Interviewer: How does a small helical binder hold a surface that mixes greasy helix faces, charged side chains and a loop with exposed backbone? That is the problem posed by this site on a putative nucleic acid-binding protein from Bacteroidota.

The target is: MAGRYSLSRVNSISGRPVFFDANVLIYIFWPTGLYRWESNYSAVFGQLLRQSNELYVDFLVISEVINRIHRVEYEKYLAISGANKATLNYKAYRDSEEGERALADIYLIVETSILSCFTVVGKMFTEADILSFLKVEQLDIMDKAILSICQENSFVLCTNDRDYKSSDIDILTSNPAILNHA

The starting minibinder, 71 residues long, is: SDEKRSYALRALFTFFARFLRDGGDVSDLNSDQYSEIFERLKRRAPDLSDEEVNRLIDFALDLLVEIQKRR

Backbone model:
Amino acid sequence: MAGRYSLSRVNSISGRPVFFDANVLIYIFWPTGLYRWESNYSAVFGQLLRQSNELYVDFLVISEVINRIHRVEYEKYLAISGANKATLNYKAYRDSEEGERALADIYLIVETSILSCFTVVGKMFTEADILSFLKVEQLDIMDKAILSICQENSFVLCTNDRDYKSSDIDILTSNPAILNHA
Amino acid sequence: SDEKRSYALRALFTFFARFLRDGGDVSDLNSDQYSEIFERLKRRAPDLSDEEVNRLIDFALDLLVEIQKRR
């Protein structure tokens, strides 16, 4: 039976390898302040480091972290500068001095703070794997890839995404929709 | 507020990322460097009390020590 671990139970998964999804990494390293649970994930991350749990990500997660944060910074820049999407689209922002500066800061966080303590796990996805993911359901194709990686490696998935609530993997989360799933 | 705390933490992680890239070691951080970080955070989040800012810096340093051990 797949386990569901609230963040207060992090010491009960000592010795388990833990895979982080992108939104949890963003909560930790690029918080918005909009969600109370962001600080709870930062505390759990610190505890996992102190417990010496092995921590994992994959390329898909890293790519999503970078891209989502850069889009957040683009939206903030539009609001602060008074520009709008008609005069400065995302591609133009990416190529601008401000967009490049933001991206350099994001890359630096990934290099110094994420990749220094996370191991990058790889998976070769076959045509058969991809075909099995092509069913319209609540899990999207990226979530299915992450689920596949976690199942193959017996990882505990650290996520706040309720779309995983019925998934057959162990989950470390603050999300009551996952914790209380019957 | 939680938004101001999160903004301050984000600034701290960016600052420390540059510190590590430049060959910095958390164990070598002196009181002048700490004061500079403190003043930078007070400018970015002026509504936070001195005690809250110190707690945020200490929390970030505790994490950075653990991150640094894994490098």

Designer: Every structure and binding outcome here is a computer prediction, with nothing measured. At the start, the binder's first helix lies against target residues that include F29, W30, P31 and L108, and its R18 forms a salt bridge with target D105. Its third helix covers target S42, F45, L49 and C117. Each variant carries one substitution in the binder and is compared with the parent sequence, the best design so far.

Interviewer: If the A17L variant were built, would it beat the starting sequence at binding the target?

Designer: Probably not; it is predicted to fall short. A17, in the first helix, rests against target L108 and I109, and with leucine the binder cannot be placed reliably. There may be room for little more than a methyl group, though no dependable structure confirms that.

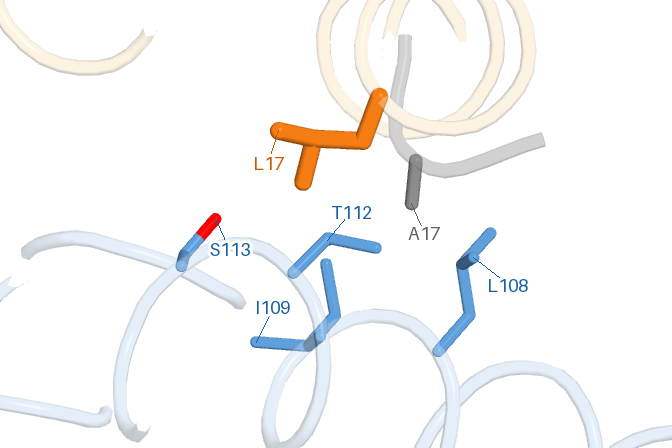
A17L beside target L108, I109, T112 and S113, with the old side chain gray, the new one orange and target residues blue. Here and below, any dashes link polar atoms that lie close in one sampled model; a bond that most other predictions lack is treated as absent in the text.

Interviewer: True or false: L64Q changes binding very little.

Designer: False; predicted binding improves greatly, and this becomes the parent sequence. Neither leucine nor glutamine at this third-helix position keeps steady contact with the target. Elsewhere, binder L20 leaves target T112, and binder R70 loses hydrogen bonds to the backbone of target N53 and C117. These contacts don't explain the gain; perhaps the polar side chain changes how the helices settle.

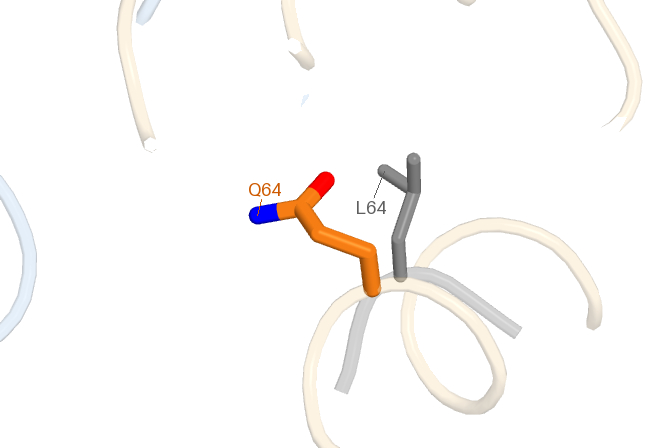
L64Q, with no target residue near enough to be drawn.

Interviewer: Does binding survive D2Y intact?

Designer: No, it is predicted to weaken sharply. D2, at the start of the first helix, lies against target Y35, whereas tyrosine only grazes target G33. Binder R5 and S6 also lose their contacts with Y35. R70 regains its backbone bonds, but the bulky ring seems to dislodge this end of the helix.

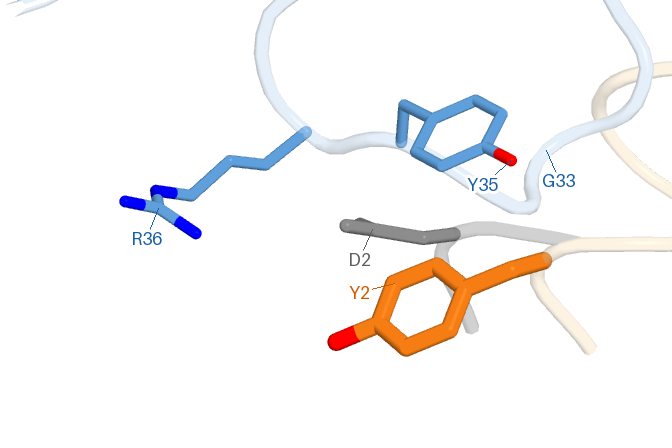
D2Y with target G33, Y35 and R36.

Interviewer: Could you tell me whether R10K makes this a weaker binder?

Designer: Not weaker, just equivalent in the prediction, so the parent sequence stays. Both side chains reach from the first helix to target W30 and P31, plausibly using their long aliphatic stems. Lysine avoids arginine's close approach to the positive target K76, with no evident benefit.

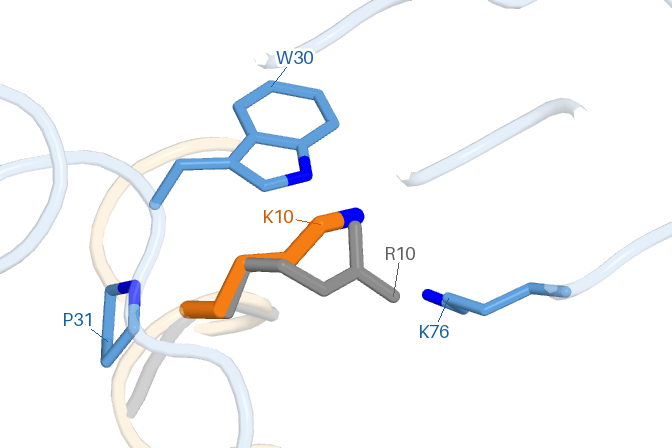
R10K with target W30, P31 and K76.

Interviewer: Would S6A count as an affinity-maturing substitution?

Designer: No, it erodes predicted affinity. S6, in the first helix, nestles against target P31 and G33 and hydrogen-bonds to E38 and the backbone of G33 and Y35. Alanine touches target P31 and T32 but has no hydroxyl to make those bonds. Binder D2, R5 and L56 also come off target Y35, suggesting that serine positions the whole patch.

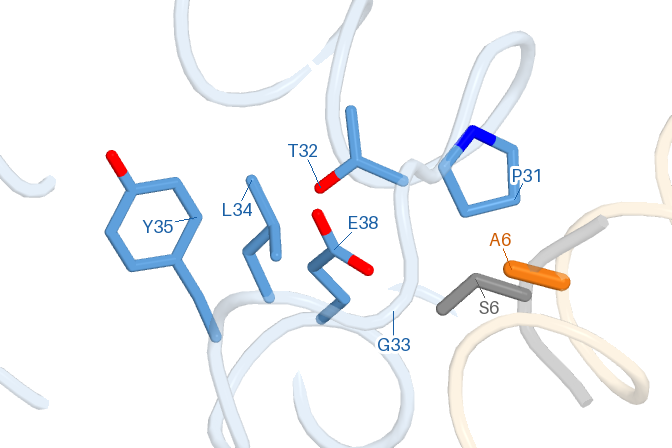
S6A with target P31 through Y35 and E38.

Interviewer: Is binding impaired by R71Q?

Designer: No, it is expected to be preserved, and the parent sequence stands. Either residue at the binder's tail hydrogen-bonds to the backbone of target T112, and glutamine also touches target S116. The positive charge appears dispensable.

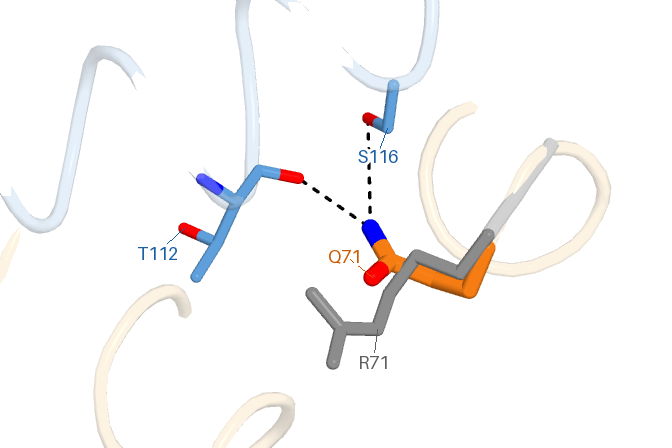
R71Q with target T112 and S116.

Interviewer: If the S6Q variant were built, would it beat the parent sequence?

Designer: Probably not; it is predicted to fall far short. Glutamine keeps contact with target P31 but makes none of serine's hydrogen bonds, and binder D2, R5 and L56 leave target Y35. A new salt bridge from binder R10 to target E73 doesn't compensate. Glutamine is polar, but probably too long to bond where serine does.

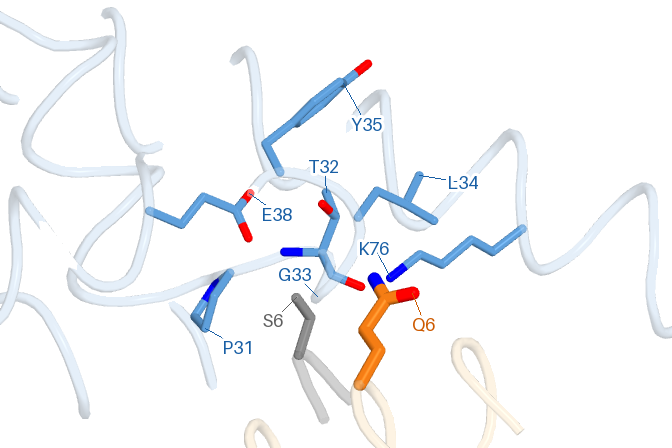
S6Q with target P31 through Y35, E38 and K76.

Interviewer: True or false: R10Y makes little difference to binding.

Designer: False; modelled binding deteriorates badly. Tyrosine keeps target W30 but trades P31 for I109. Binder S6 loses its bond to the backbone of target G33, and binder D2 and R5 lose target Y35. A rigid ring apparently cannot follow the loop as flexible arginine or lysine can.

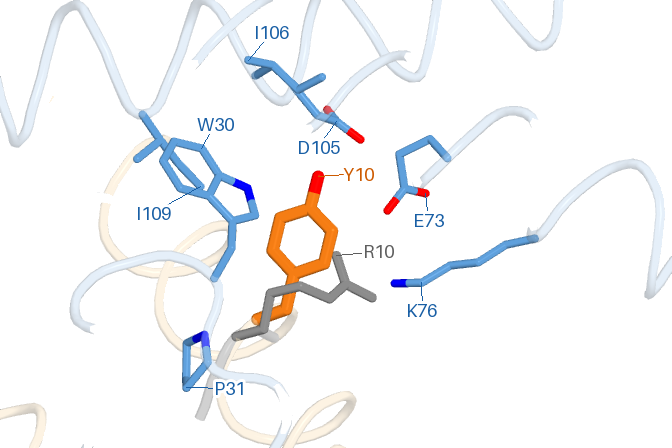
R10Y with target residues including W30, P31, K76 and I109.

Interviewer: Does binding come through L63Q intact?

Designer: No, computed binding weakens greatly. L63, in the third helix, touches target S42, while glutamine shifts to target F45. Over in the first helix, binder R5 and S6 lose contacts with target Y35. Placing an amide against a hydrophobic surface may be costly enough to shift the binder.

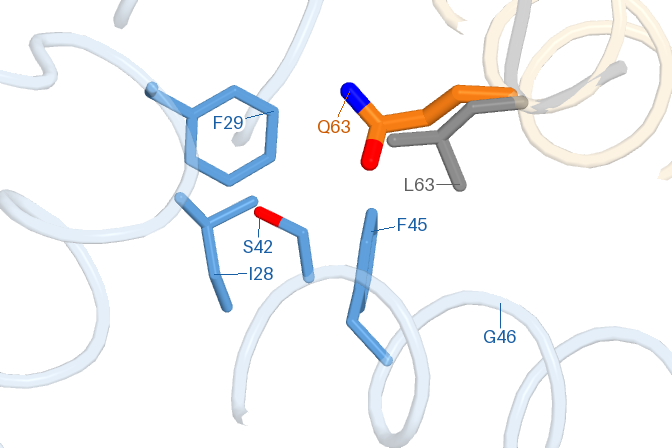
L63Q with target I28, F29, S42, F45 and G46.

Interviewer: I wonder whether L9I makes this a weaker binder.

Designer: Yes, much weaker by prediction. Both isomers touch target P31 from the first helix, but the neighbours rearrange: binder D2 and R5 leave target Y35, and binder S6 swaps target G33 for T32. Isoleucine branches closer to the backbone, which may spoil the helix's fit against the loop.

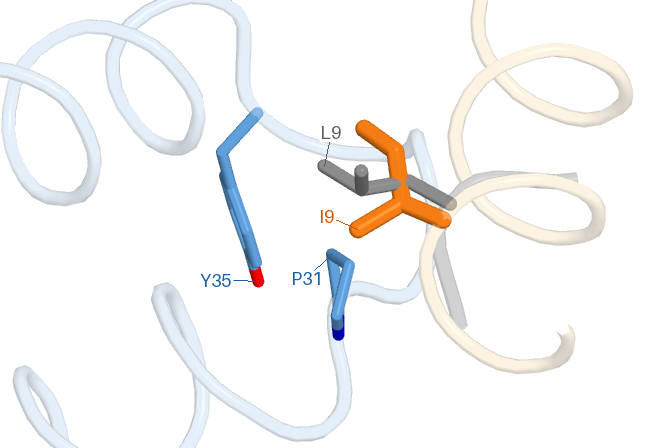
L9I with target P31 and Y35.

Interviewer: Would L9E be considered affinity-maturing?

Designer: No, modelled affinity drops. Glutamate only brushes target P31, where leucine sits firmly, and binder D2 and R5 again lose target Y35. A carboxylate is a poor partner for a proline ring. Since isoleucine also loses, this position seems to need leucine's shape as well as its hydrophobicity.

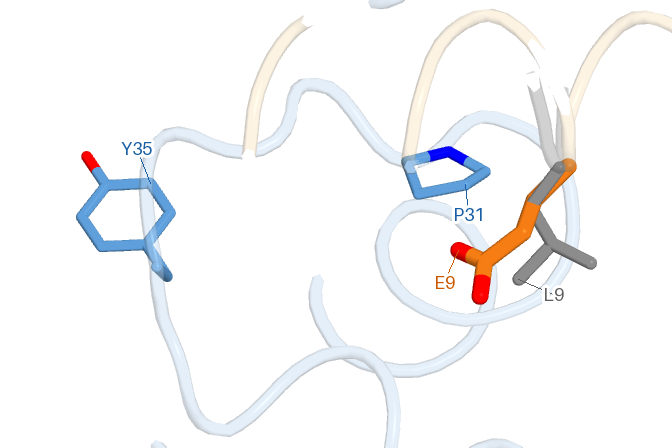
L9E with target P31 and Y35.

Interviewer: Is binding impaired by F13N?

Designer: Not at all; it is predicted to be enhanced, and F13N joins L64Q in the parent sequence. F13, in the first helix, leans on target F29. Asparagine instead hydrogen-bonds to the backbone of target I28 and F29. Those residues have greasy side chains, but their backbone is polar, and satisfying it with a short amide seems worth more than the aromatic contact.

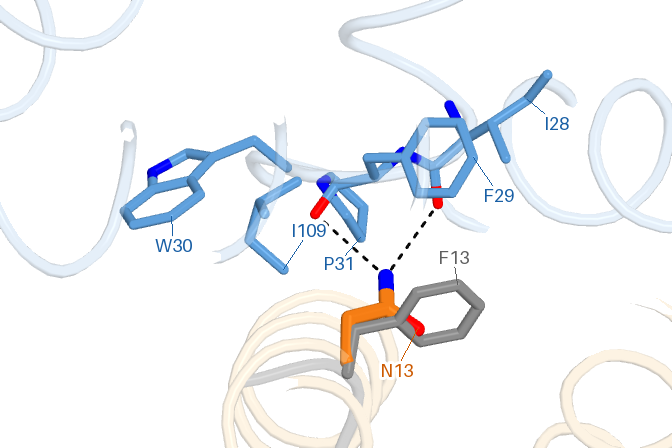
F13N with target I28, F29, W30, P31 and I109.

Interviewer: If S6A were built on this new parent sequence, would it come out ahead?

Designer: Probably not; its predicted binding falls short again. Alanine gives up the hydrogen bonds to target G33, Y35 and E38, and binder D2, R5 and L9 lose Y35. Binder A17 picks up target I109, but neither that nor N13 appears to replace the hydroxyl.

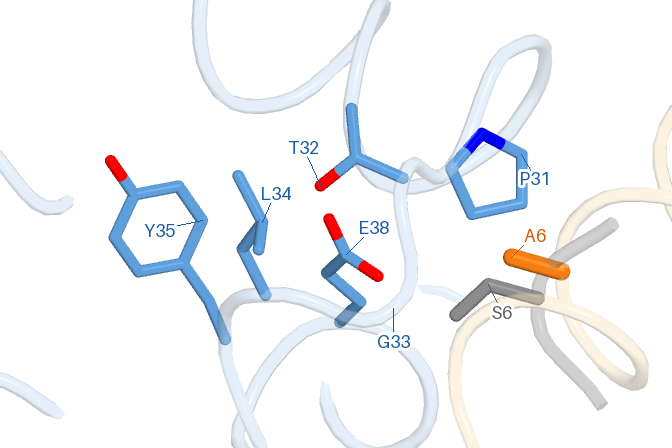
S6A with target P31, T32, G33, L34, Y35 and E38.

Interviewer: True or false: on this parent sequence, R10K changes binding very little.

Designer: True, as modelled, and arginine stays. Lysine again keeps target W30 and P31 while avoiding K76. Binder L9 loses its touch on target Y35, so that single contact seems to matter little.

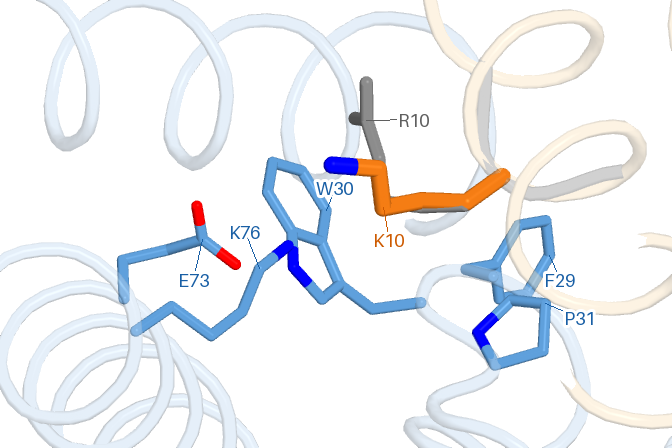
R10K with target F29, W30, P31, E73 and K76.

Interviewer: Does binding survive T14I intact?

Designer: Yes, predicted binding is intact but no better, so threonine stays. T14, in the first helix, touches target D105. Isoleucine adds target W30 and I109, while binder L9 loses target Y35. Extra hydrophobic contact need not pay, perhaps because here it also covers a charged aspartate.

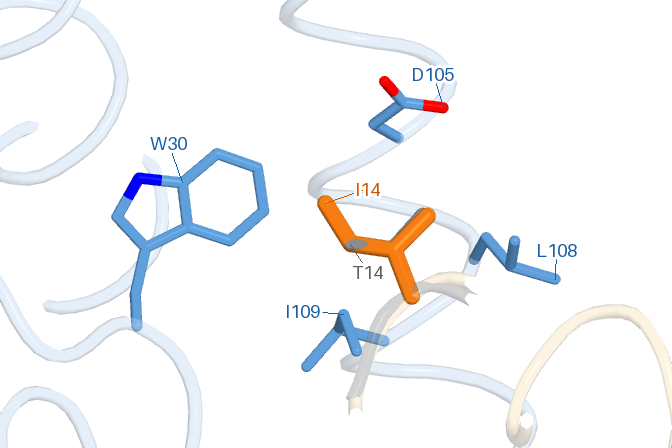
T14I with target W30, D105, L108 and I109.

Interviewer: Can you tell me if R70Y makes the binder weaker?

Designer: Not weaker, just computed to be equivalent, and it isn't carried forward. R70, at the end of the third helix, lies on target L49 and C117. Tyrosine keeps both, adds target S116 and hydrogen-bonds to the backbone of L49, while binder I67 loses target S113. The gains and the loss may cancel.

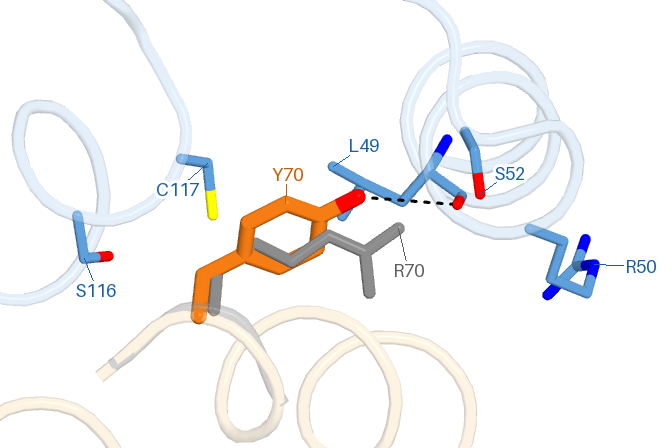
R70Y with target L49, R50, S52, S116 and C117.

Interviewer: Would S6I qualify as affinity-maturing?

Designer: No, it severely erodes predicted affinity. Isoleucine touches target P31, T32 and G33 but makes none of serine's hydrogen bonds. Binder D2 and R5 lose target Y35, and binder L9 loses target P31, although binder R10 gains a bond to that proline's backbone. Branched bulk probably pushes the helix out of position.

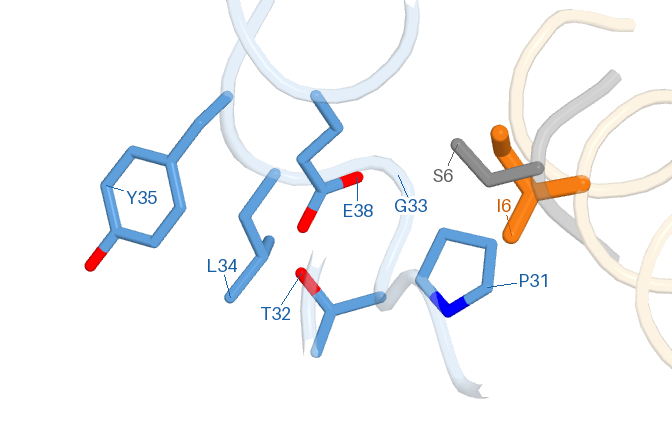
S6I with target P31 through Y35 and E38.

Interviewer: Which design comes out best overall?

Designer: The one carrying L64Q and F13N. It is predicted to bind far better than the start, with a confidently modelled interface.

Its sequence is: SDEKRSYALRALNTFFARFLRDGGDVSDLNSDQYSEIFERLKRRAPDLSDEEVNRLIDFALDLQVEIQKRR

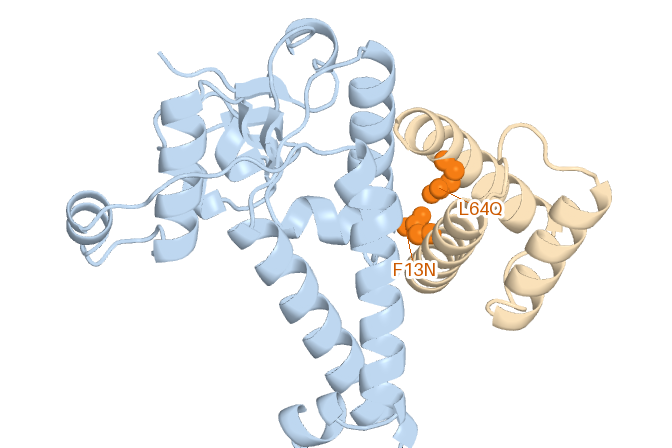
The final complex, with the target pale blue, the binder pale orange and the side chains from L64Q and F13N as orange spheres.

Interviewer: So what does this target want from a binder?

Designer: The predictions favor a first helix fitted closely to the target's stretch from I28 to E38. On the binder, that means a small hydrogen-bonding serine at 6, leucine at 9, a flexible arginine or lysine at 10, and asparagine at 13 to meet the target backbone. D2 and R5 rest on target Y35, and many weaker variants in the predictions lose one or both of those contacts. Further along, alanine is preferred to leucine at 17, and R18 pairs with target D105, though no variant tests that bridge.

In the binder's third helix, the predictions favor leucine at 63, which ends up against target F45, and glutamine at 64, for reasons the contacts leave open. Binder F59, E66 and I67 complete that face but are never varied. Positions 14, 70 and 71 each tolerate the one substitution tried. The changes to avoid are losing the hydroxyl at 6, adding bulk at 2, 6 or 17, early branching or negative charge at 9, a tyrosine ring at 10, and a polar amide at 63.